Antibody replacements against the BTB domain of human Kelch repeat and BTB domain-containing protein 12

Target BTB domain: IDVVLTAEGEKFPCHRLVLAAFSPYFKAMFTCGLLECNQREVILYDITAESVSVLLNYMYNAALEINN

Starting Fv, with VH and VL each numbered sequentially: VH: QVQLVQSGAEVKKPGASVKVSCKAFGYTFTHYLIHWVRQAPGQGLEWVGWIDPNNGITNYAQKFQGRVTMTRDTSISTAYMELSRLRSDDTAVYYCARSEVLFLSFDIWGQGTMVTVSS VL: DIQMTQSPSSVSASVGDRVTIACRASESVGIFLNWYQQRPGKAPQLLIYAASLLASGVPSRFSGSGSGTDFTLTINSLQPEDFATYYCQQSLDLPLTFGGGTKLEIK

Predicted complex (target, then binder):
């Protein structure tokens, strides 16, 4: 766990490598050398907590399949 | 209420530059990405790039790298796209559109700005 | 770059018909696929995001399905306002890319 996503006040502990594999926004953010690119908490606007939960479940299941 | 309003049509000669503005209304400008997407007459949609208004960080499609500059002014909730060294195949309607950062779906689009490049 | 191919490029249909439009990605995009409707002379409008989720205000006669490389947009009981061009767009990798469009015309 090296980053937390927050949506509608709900927190989702995550791994930067997983987010970067499935999100071009996070890939760009986490490969940037600026201070704001090293944030430990990222607030997500206009995205429901349920949508984040579903998406993260997809990403982590896909990541497990790649590593098998 | 939530909308993006773009500057008016432009007619340019080859070699010139154009700067299109996109003003946001009804939402917090720094919370969403602003993308630029163009459409040549009778053609499909082509992504040009995005800017994150919160920090000014940009990403451009490789074919526009070196010719496009995207900026914003958060005090007036306005994004800009400047395209230089124009050529006739840059003739298109240029749209700005916003997205949230996960799905990168464009839920609000500007009305489009026609840029005509003719000799 | 991930290439998005739509088929058919055009389709003629009547009001009340069911229409399906296909979109294929050159490599897997997972569920990162959005659909847009563009009426003549207008900006595109978002219909579907994340392959299958309806955007706010979009009628339930629109639905999306698929994952990976093959995606479908379905319009049940076609209405007069649905005659437009439809585009898919992948959001997994930069540059973001669109399909070539499918023009839906009245028969």
């Amino acid at each position: 766990i090296d980053v937390v996503l927050t949506a509608e006040g709900e927190k989702f502990p995550c791994h930067r490598l997983v987010l970067a594999a499935f999100s071009p926004y996070f890939k760009a953010m986490f490969t940037c050398g600026l201070l704001e690119c090293n944030q430990r908490e990222v607030i997500l606007y206009d995205i429901t907590a349920e949508s984040v939960s579903v998406l993260l479940n997809y990403m982590y299941n896909a990541a497990l399949e790649i590593n098998n | 209420q939530v909308q993006l309003v773009q500057s008016g049509a432009e007619v340019k000669k080859p070699g010139a530059s154009v700067k299109v503005s996109c003003k946001a209304f009804g939402y917090t400008f720094t919370h969403y990405l602003i993308h630029w997407v163009r459409q040549a007459p009778g053609q499909g949609l082509e992504w040009v790039g995005w800017i994150d208004p919160n920090n000014g960080i940009t990403n451009y499609a490789q074919k526009f790298q070196g010719r496009v500059t995207m900026t914003r002014d958060t005090s007036i909730s306005t994004a800009y796209m400047e395209l230089s060294r124009l050529r006739s195949d840059d003739t298109a309607v240029y749209y700005c559109a916003r997205s949230e950062v996960l799905f990168l779906s464009f839920d609000i689009w500007g009305q489009g700005t026609m840029v005509t490049v003719s000799s | 770059d991930i290439q998005m191919t739509q088929s058919p490029s055009s389709v003629s249909a009547s009001v009340g018909d069911r229409v399906t439009i296909a979109c294929r990605a050159s490599e897997s995009v997972g569920i990162f696929l959005n659909w847009y409707q563009q009426r003549p002379g207008k900006a595109p409008q978002l219909l579907i995001y994340a392959a299958s989720l309806l955007a706010s205000g979009v009628p339930s006669r629109f639905s999306g399905s698929g994952s990976g490389t093959d995606f479908t947009l379905t319009i049940n009981s076609l209405q007069p306002e649905d005659f437009a061009t439809y585009y898919c767009q992948q959001s997994l990798d930069l540059p973001l890319t669109f399909g070539g469009g499918t023009k839906l015309e009245i028969k």

Every structure and every effect on binding described here comes from computation, not from experiment.

1. Should VL G30I go into the affinity-maturation round? Yes; it is predicted to boost binding, and the variant becomes the incumbent, the design on which later trials build. VL Gly30, in CDR-L1, only grazes target Tyr58, whereas isoleucine rests against both Phe22 and Tyr58 on the target's helices. Covering these rings with a nonpolar side chain probably outweighs the contact that VL Phe32 loses with target Tyr58.

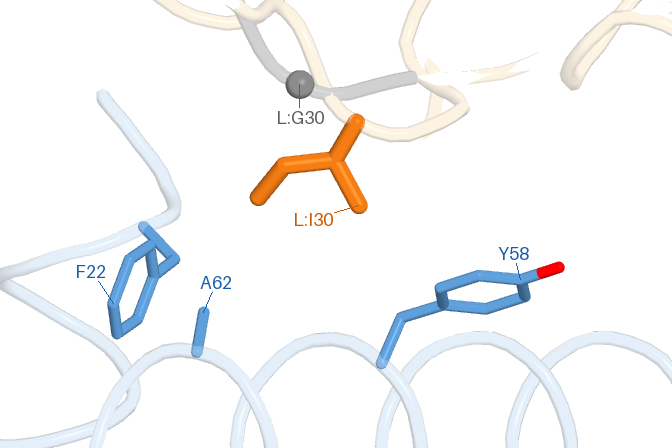
VL G30I beside target Phe22, Tyr58 and Ala62, with the old side chain gray, the new one orange and target residues blue. Each close-up shows one of several predicted models, with close polar atoms joined by dashes; the text counts only contacts that most of the models share.

2. Is binding gained or reduced with VH Y32H/I57M and VL L92F? Slightly gained, by prediction, and all three replacements enter the incumbent. In CDR-H2, VH Ile57 meets target Cys32, while the longer, flexible methionine also reaches Tyr25, Ala28 and Met29. VH His32 keeps the hydrogen bond to target Asp46, and VL Phe92 stays against target Phe22. Methionine's reach is a plausible cause, but its effect is not isolated.

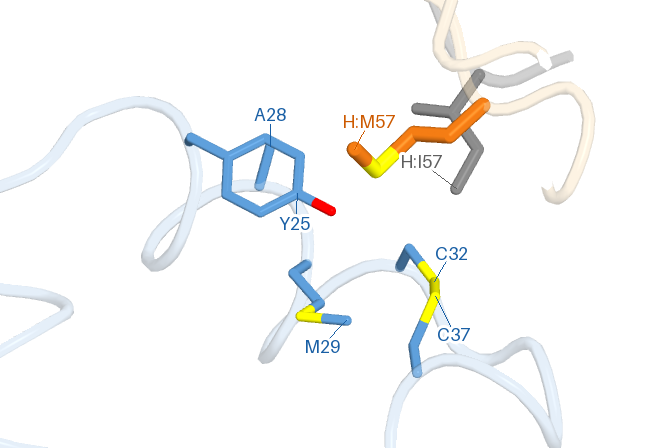
VH I57M with target Tyr25, Ala28, Met29, Cys32 and Cys37.

3. Is VH T58I/E100N with VL I30G a gain-of-affinity combination? No, it reduces predicted affinity, and the incumbent stays. VH position 58 makes no lasting target contact in either form, and VH Asn100 lies against target Ile47 as glutamate does. VL Gly30 gives up the packing with target Phe22 and Tyr58, and VH Arg98 loses a salt bridge to target Asp46. Either loss could contribute.

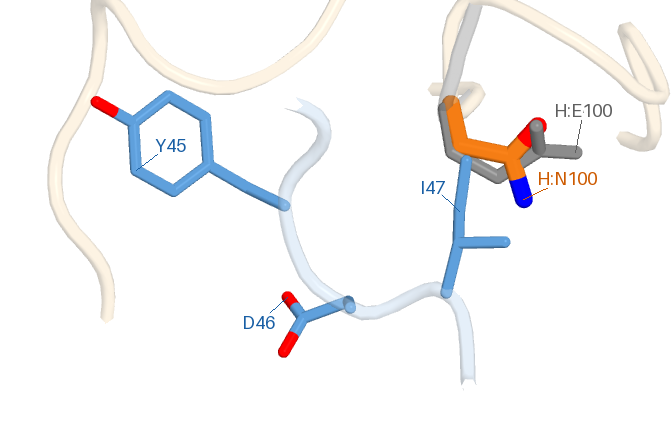
VH E100N near target Tyr45, Asp46 and Ile47.

4. How does predicted affinity change with VH H31V/L102Y and VL D93F? It falls steeply. VH Leu102, in CDR-H3, sits among target Ile47, Val52 and Leu55; tyrosine also reaches Leu5, Phe26 and Leu44, perhaps forcing too much bulk and a hydroxyl into a greasy pocket. The blame may be shared: VH Val31 still meets target Tyr45 but has no ring to offer it, and VL Phe93 loses aspartate's faint contact with target Pro24.

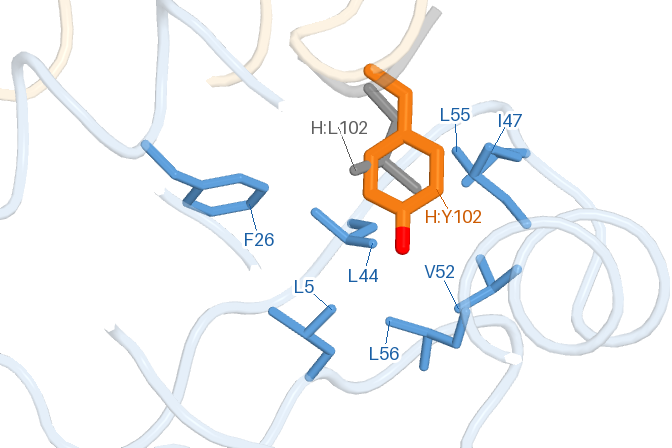
VH L102Y among target Leu5, Phe26, Leu44, Ile47, Val52 and Leu55.

5. Which is expected to bind more tightly, the VL I30G variant or the incumbent? The incumbent. Removing the side chain trades packing against target Phe22 and Tyr58 for a glancing contact with Tyr58. VL Phe32 picks up both rings and VL Tyr49 gains a hydrogen bond to target Ser51, but these apparently cannot compensate. The result mirrors trial 1.

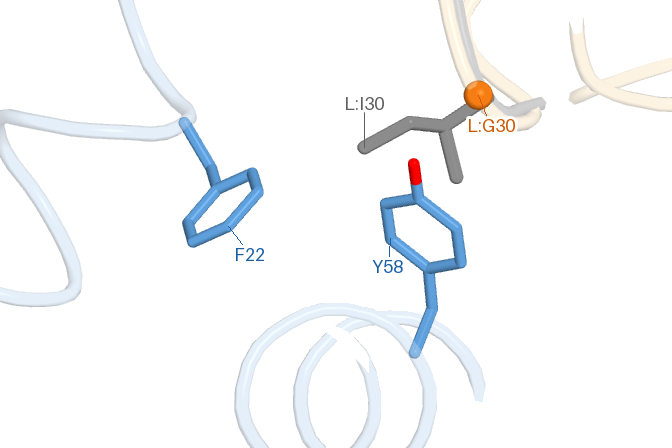
VL I30G beside target Phe22 and Tyr58.

6. Should VH H31W and VL I30Y/L94F be carried into affinity maturation? No; together they are predicted to undermine binding. VL Tyr30 extends isoleucine's contacts to target Ala62 and Ile66, VH Trp31 meets target Asp46 as well as Tyr45, and VL Phe94 remains on target Pro24. However, target Asp46 loses its hydrogen bond from VH His32 and its salt bridge with VH Arg98, which may cost more than the added bulk earns.

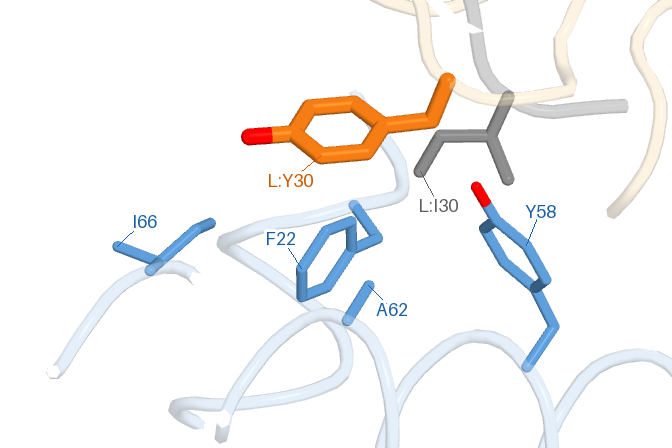
VL I30Y with target Phe22, Tyr58, Ala62 and Ile66.

7. Is binding gained or reduced with VH H32Y and VL I30W/S91I? Gained, in the model, and this variant becomes the incumbent. VL Trp30 keeps target Phe22 and Tyr58 and spreads onto Ala62 and Ile66. VH Tyr32 hydrogen-bonds to target Asp46 as histidine does, and VL Ile91, like serine, only skims target Pro24. A broad indole covering a hydrophobic helical patch is an attractive explanation, although the replacements are tested only as a set.

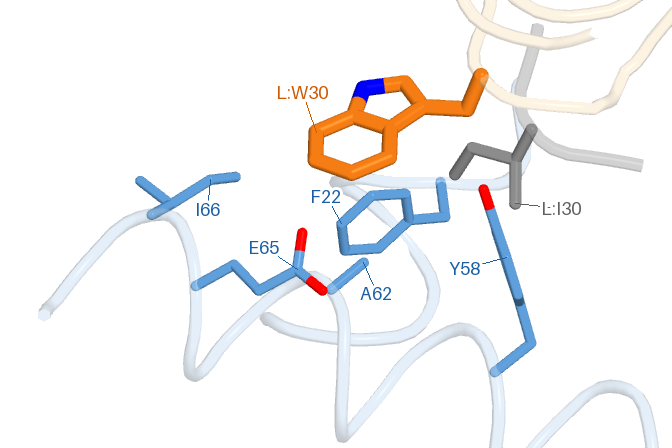
VL I30W with target Phe22, Tyr58, Ala62, Glu65 and Ile66.

8. Does VH H31N with VL W30G/I31L bring a gain of affinity? No, computed affinity drops. VH Asn31 preserves the contact with target Tyr45, and VL Leu31 the one with target Tyr58. VL Gly30, however, abandons target Phe22, Ala62 and Ile66 and hardly reaches Tyr58. That fits trial 5, though VH Tyr32 also loses its hydrogen bond to target Asp46.

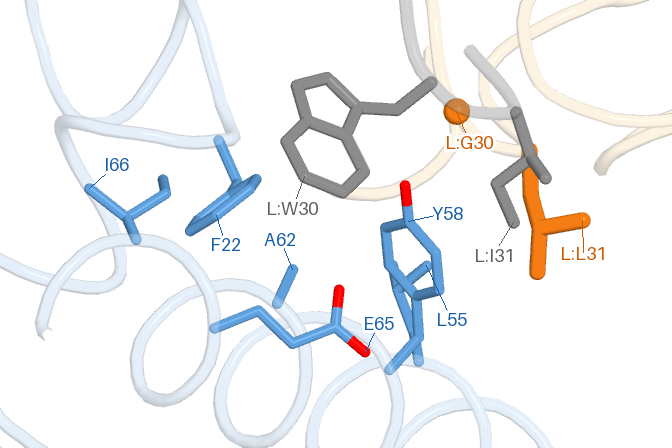
VL W30G/I31L near target Phe22, Leu55, Tyr58, Ala62 and Ile66.

9. What happens to predicted affinity with VH W50V/N55H and VL L94M? It falls. VH Trp50 lies against target Pro24 and Tyr25, while the much smaller valine holds neither, and VH Met57 slips away from target Tyr25, Ala28 and Met29. VH His55 and VL Met94 retain the contacts with target Glu36 and Pro24, respectively. The tryptophan may both cover the target and brace the methionine, but this combination cannot prove it.

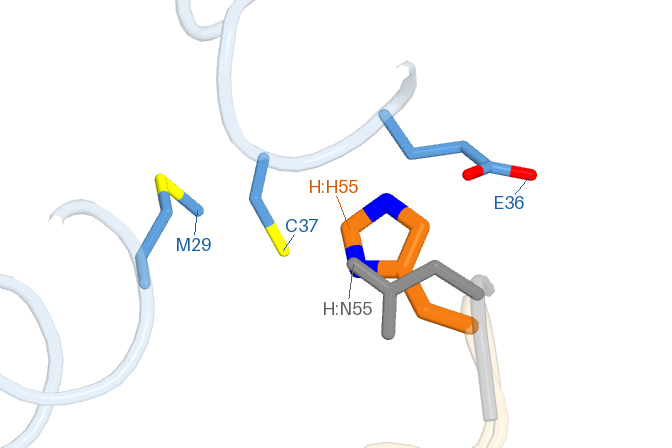
VH N55H beside target Met29, Glu36 and Cys37.

10. Between the VH H31I variant and the incumbent, which is modelled to bind more tightly? The incumbent. Both side chains at this CDR-H1 position lean on target Tyr45, so the contacts do not readily explain the difference. Histidine's flat, polar ring may suit the tyrosine better than a branched aliphatic group does.

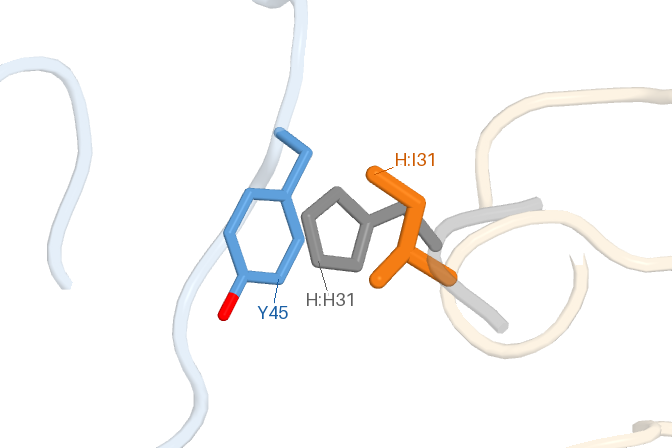
VH H31I next to target Tyr45.

11. Should VH D52Y go into the affinity-maturation round? It is optional; predicted binding is about the same, and the incumbent keeps aspartate. VH Asp52, in CDR-H2, hydrogen-bonds to target Tyr25, whereas tyrosine packs against it, apparently an even exchange. Meanwhile, the hydrogen bond to target Asp46 passes from VH Tyr32 to VH His31.

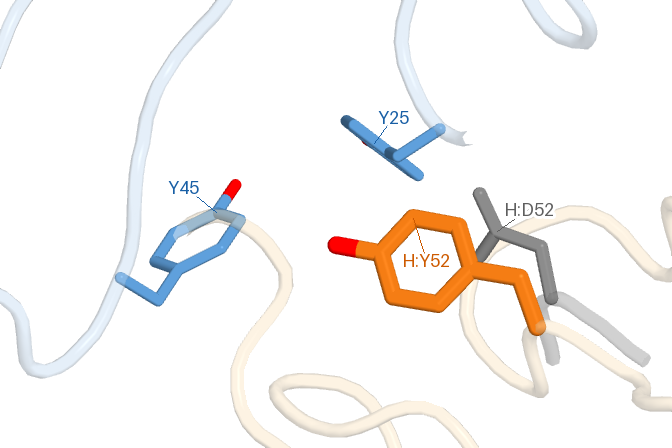
VH D52Y with target Tyr25 and Tyr45.

12. Is binding gained or reduced with VH F103I and VL W30Y/I31M? Reduced, according to the prediction. VH Phe103 presses against target Ser51 and Leu55, while isoleucine only brushes Ile47 and Leu55, and neighbouring VH Leu102 loses target Ile47 and Val52. VL Tyr30 and VL Met31 keep their predecessors' partners. A loosened CDR-H3 may be responsible, though the smaller ring at VL position 30 could also matter.

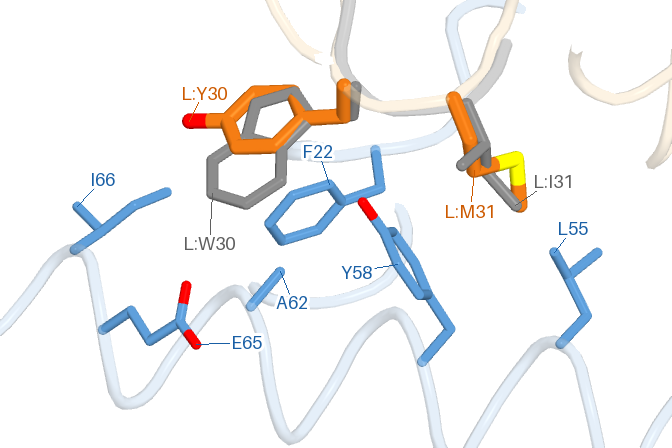
VL W30Y/I31M near target Phe22, Leu55, Tyr58, Ala62 and Ile66.

13. Is VH H31W/W50R/L102W a gain-of-affinity combination? No, predicted affinity is far lower. In the incumbent, VH His31 meets target Tyr45, VH Trp50 covers target Pro24 and Tyr25, and VH Leu102 sits by target Ile47, Val52 and Leu55. The variant cannot be placed reliably on the target, so its contacts are unknown. Overfilling the pocket and putting a charge on a nonpolar surface are only possible causes.

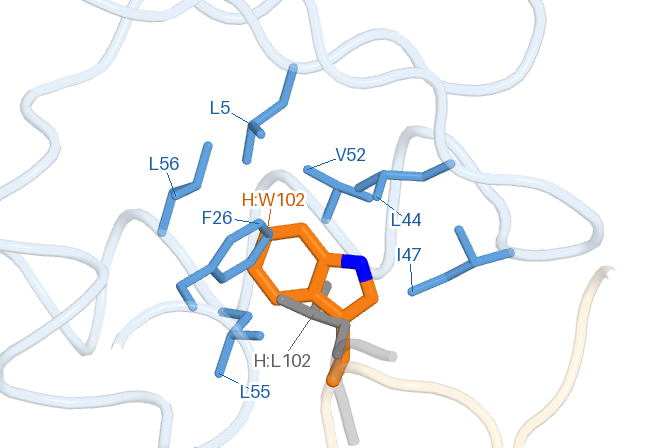
VH L102W with target Leu5, Phe26, Leu44, Ile47, Val52 and Leu55.

14. How does predicted affinity respond to VH R98K? It holds roughly steady, and the incumbent is retained. In this design VH Arg98, at the base of CDR-H3, has only a marginal contact with target Asp46, and so does lysine. Exchanging one positive side chain for another at the fringe presumably changes little.

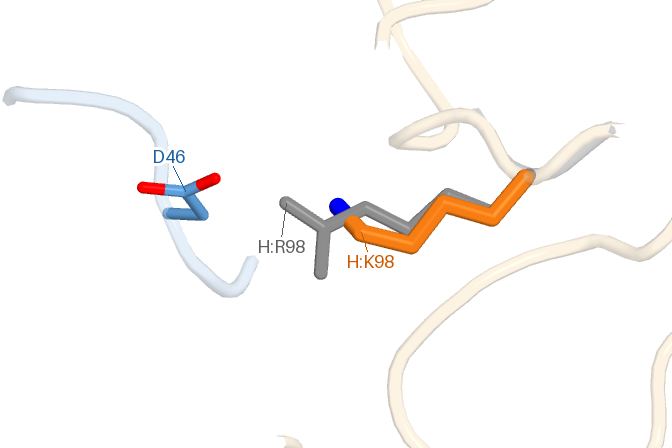
VH R98K near target Asp46.

15. Which is predicted to hold the target more tightly, the VL I31Y variant or the incumbent? The incumbent. VL Tyr31 contacts target Tyr58 just as isoleucine does, but adjacent VL Trp30 loses that ring and picks up target Glu65. The larger neighbour may push the tryptophan away from its preferred seat.

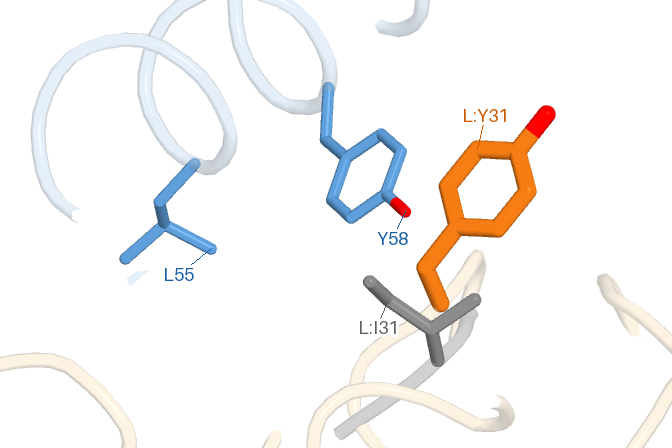
VL I31Y beside target Leu55 and Tyr58.

16. Does VL L96H belong in the affinity-maturation round? No; it is expected to weaken binding. VL Leu96, in CDR-L3, scarcely reaches target Pro24. Histidine makes fuller contact, but VH Trp50 loses its own hold on that proline and meets target Ala28. A polar ring may be displacing a better hydrophobic partner.

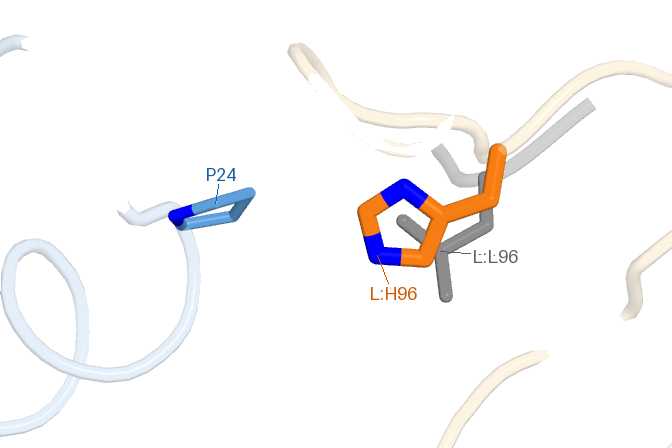
VL L96H next to target Pro24.

17. Is predicted binding gained or reduced with VL W30S? Reduced. Serine forms a hydrogen bond to target Tyr58 but surrenders tryptophan's packing across Phe22, Tyr58, Ala62 and Ile66. Because this replacement is made alone, it supports the idea that the patch rewards broad nonpolar coverage over a small polar contact.

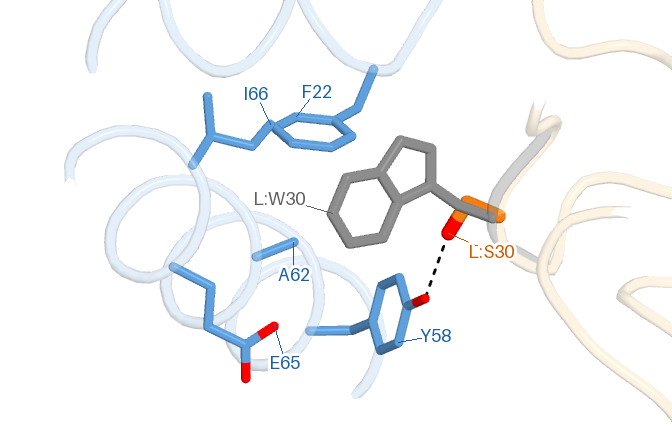
VL W30S with target Phe22, Tyr58, Ala62, Glu65 and Ile66.

18. Is VL F92L a gain-of-affinity replacement? No, computed affinity is essentially unchanged, and phenylalanine stays. Either side chain at this CDR-L3 position rests on target Phe22, so an aromatic ring seems unnecessary. This hints that VL L92F contributes little in trial 2, although the surrounding residues differ there.

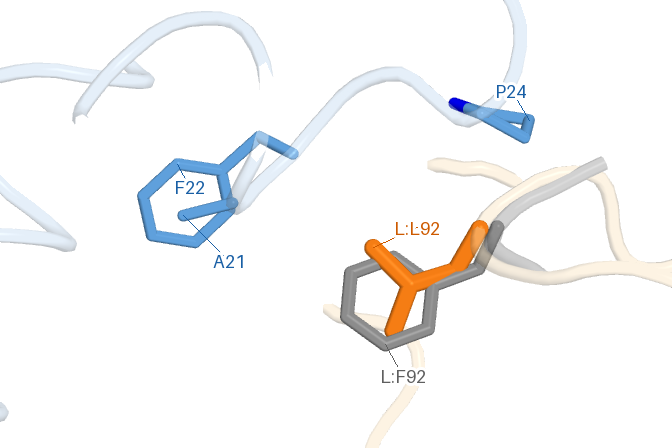
VL F92L near target Ala21, Phe22 and Pro24.

19. What change in predicted affinity follows from VH L33F/M57F and VL I31L? It falls sharply. VH Phe57 touches target Cys32 and Leu34 but forfeits methionine's contacts with Tyr25, Ala28, Met29 and Cys37. VH Phe33 still meets target Tyr25, and VL Leu31 target Tyr58. Target Tyr25 also loses its contact with VH Trp50 and its hydrogen bond to VH Asp52, suggesting that one or both new rings disturb the fit around it.

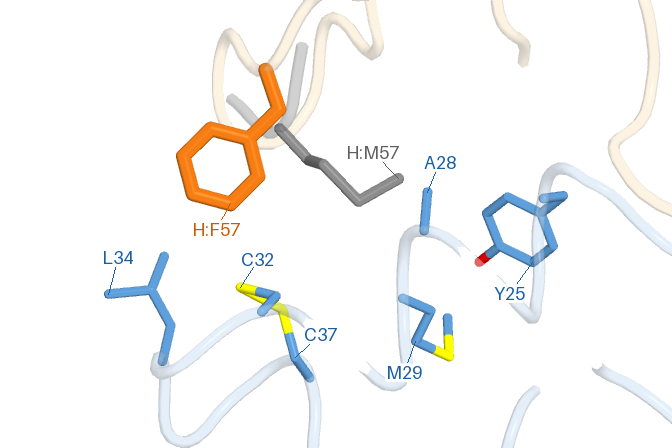
VH M57F with target Tyr25, Ala28, Met29, Cys32, Leu34 and Cys37.

The best design is the incumbent from trial 7, which is predicted to bind far better than the starting Fv. It carries VH I57M and VL G30W/S91I/L92F: VH: QVQLVQSGAEVKKPGASVKVSCKAFGYTFTHYLIHWVRQAPGQGLEWVGWIDPNNGMTNYAQKFQGRVTMTRDTSISTAYMELSRLRSDDTAVYYCARSEVLFLSFDIWGQGTMVTVSS VL: DIQMTQSPSSVSASVGDRVTIACRASESVWIFLNWYQQRPGKAPQLLIYAASLLASGVPSRFSGSGSGTDFTLTINSLQPEDFATYYCQQIFDLPLTFGGGTKLEIK

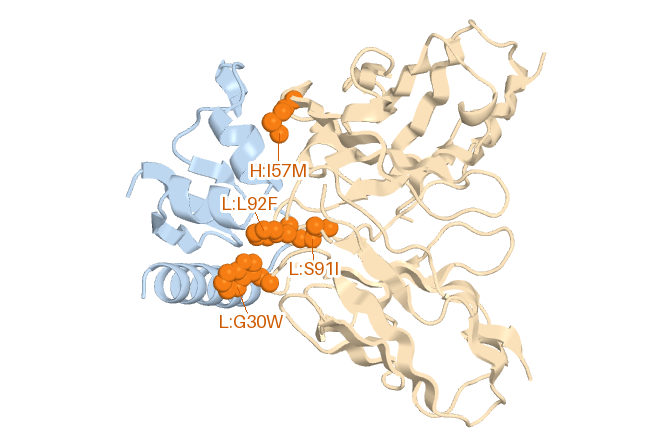
The whole final complex, with the target pale blue, the binder pale orange and side chains that differ from the start as orange spheres.

The predictions favor a large hydrophobic side chain at VL position 30, over target Phe22, Tyr58, Ala62 and Ile66. Isoleucine beats glycine there and tryptophan beats serine, while tyrosine appears only in losing combinations. Single replacements also favor VL Ile31 over tyrosine, VL Leu96 over histidine, and VH His31 over isoleucine against target Tyr45.

With less certainty, since the evidence comes from combinations, they favor VH Leu33, VH Trp50 and a flexible VH Met57 around target Tyr25, and VH Leu102 with an aromatic VH Phe103 at the hydrophobic site around target Leu55. There is latitude for aspartate or tyrosine at VH position 52, arginine or lysine at VH position 98, and leucine or phenylalanine at VL position 92.

The changes to avoid are shrinking VL Trp30 to glycine or serine and, probably, removing the rings at VH positions 50 and 103 or adding rings at VH positions 33, 57 and 102. Extra contact appears to help predicted binding mainly when the neighbouring anchors keep their places.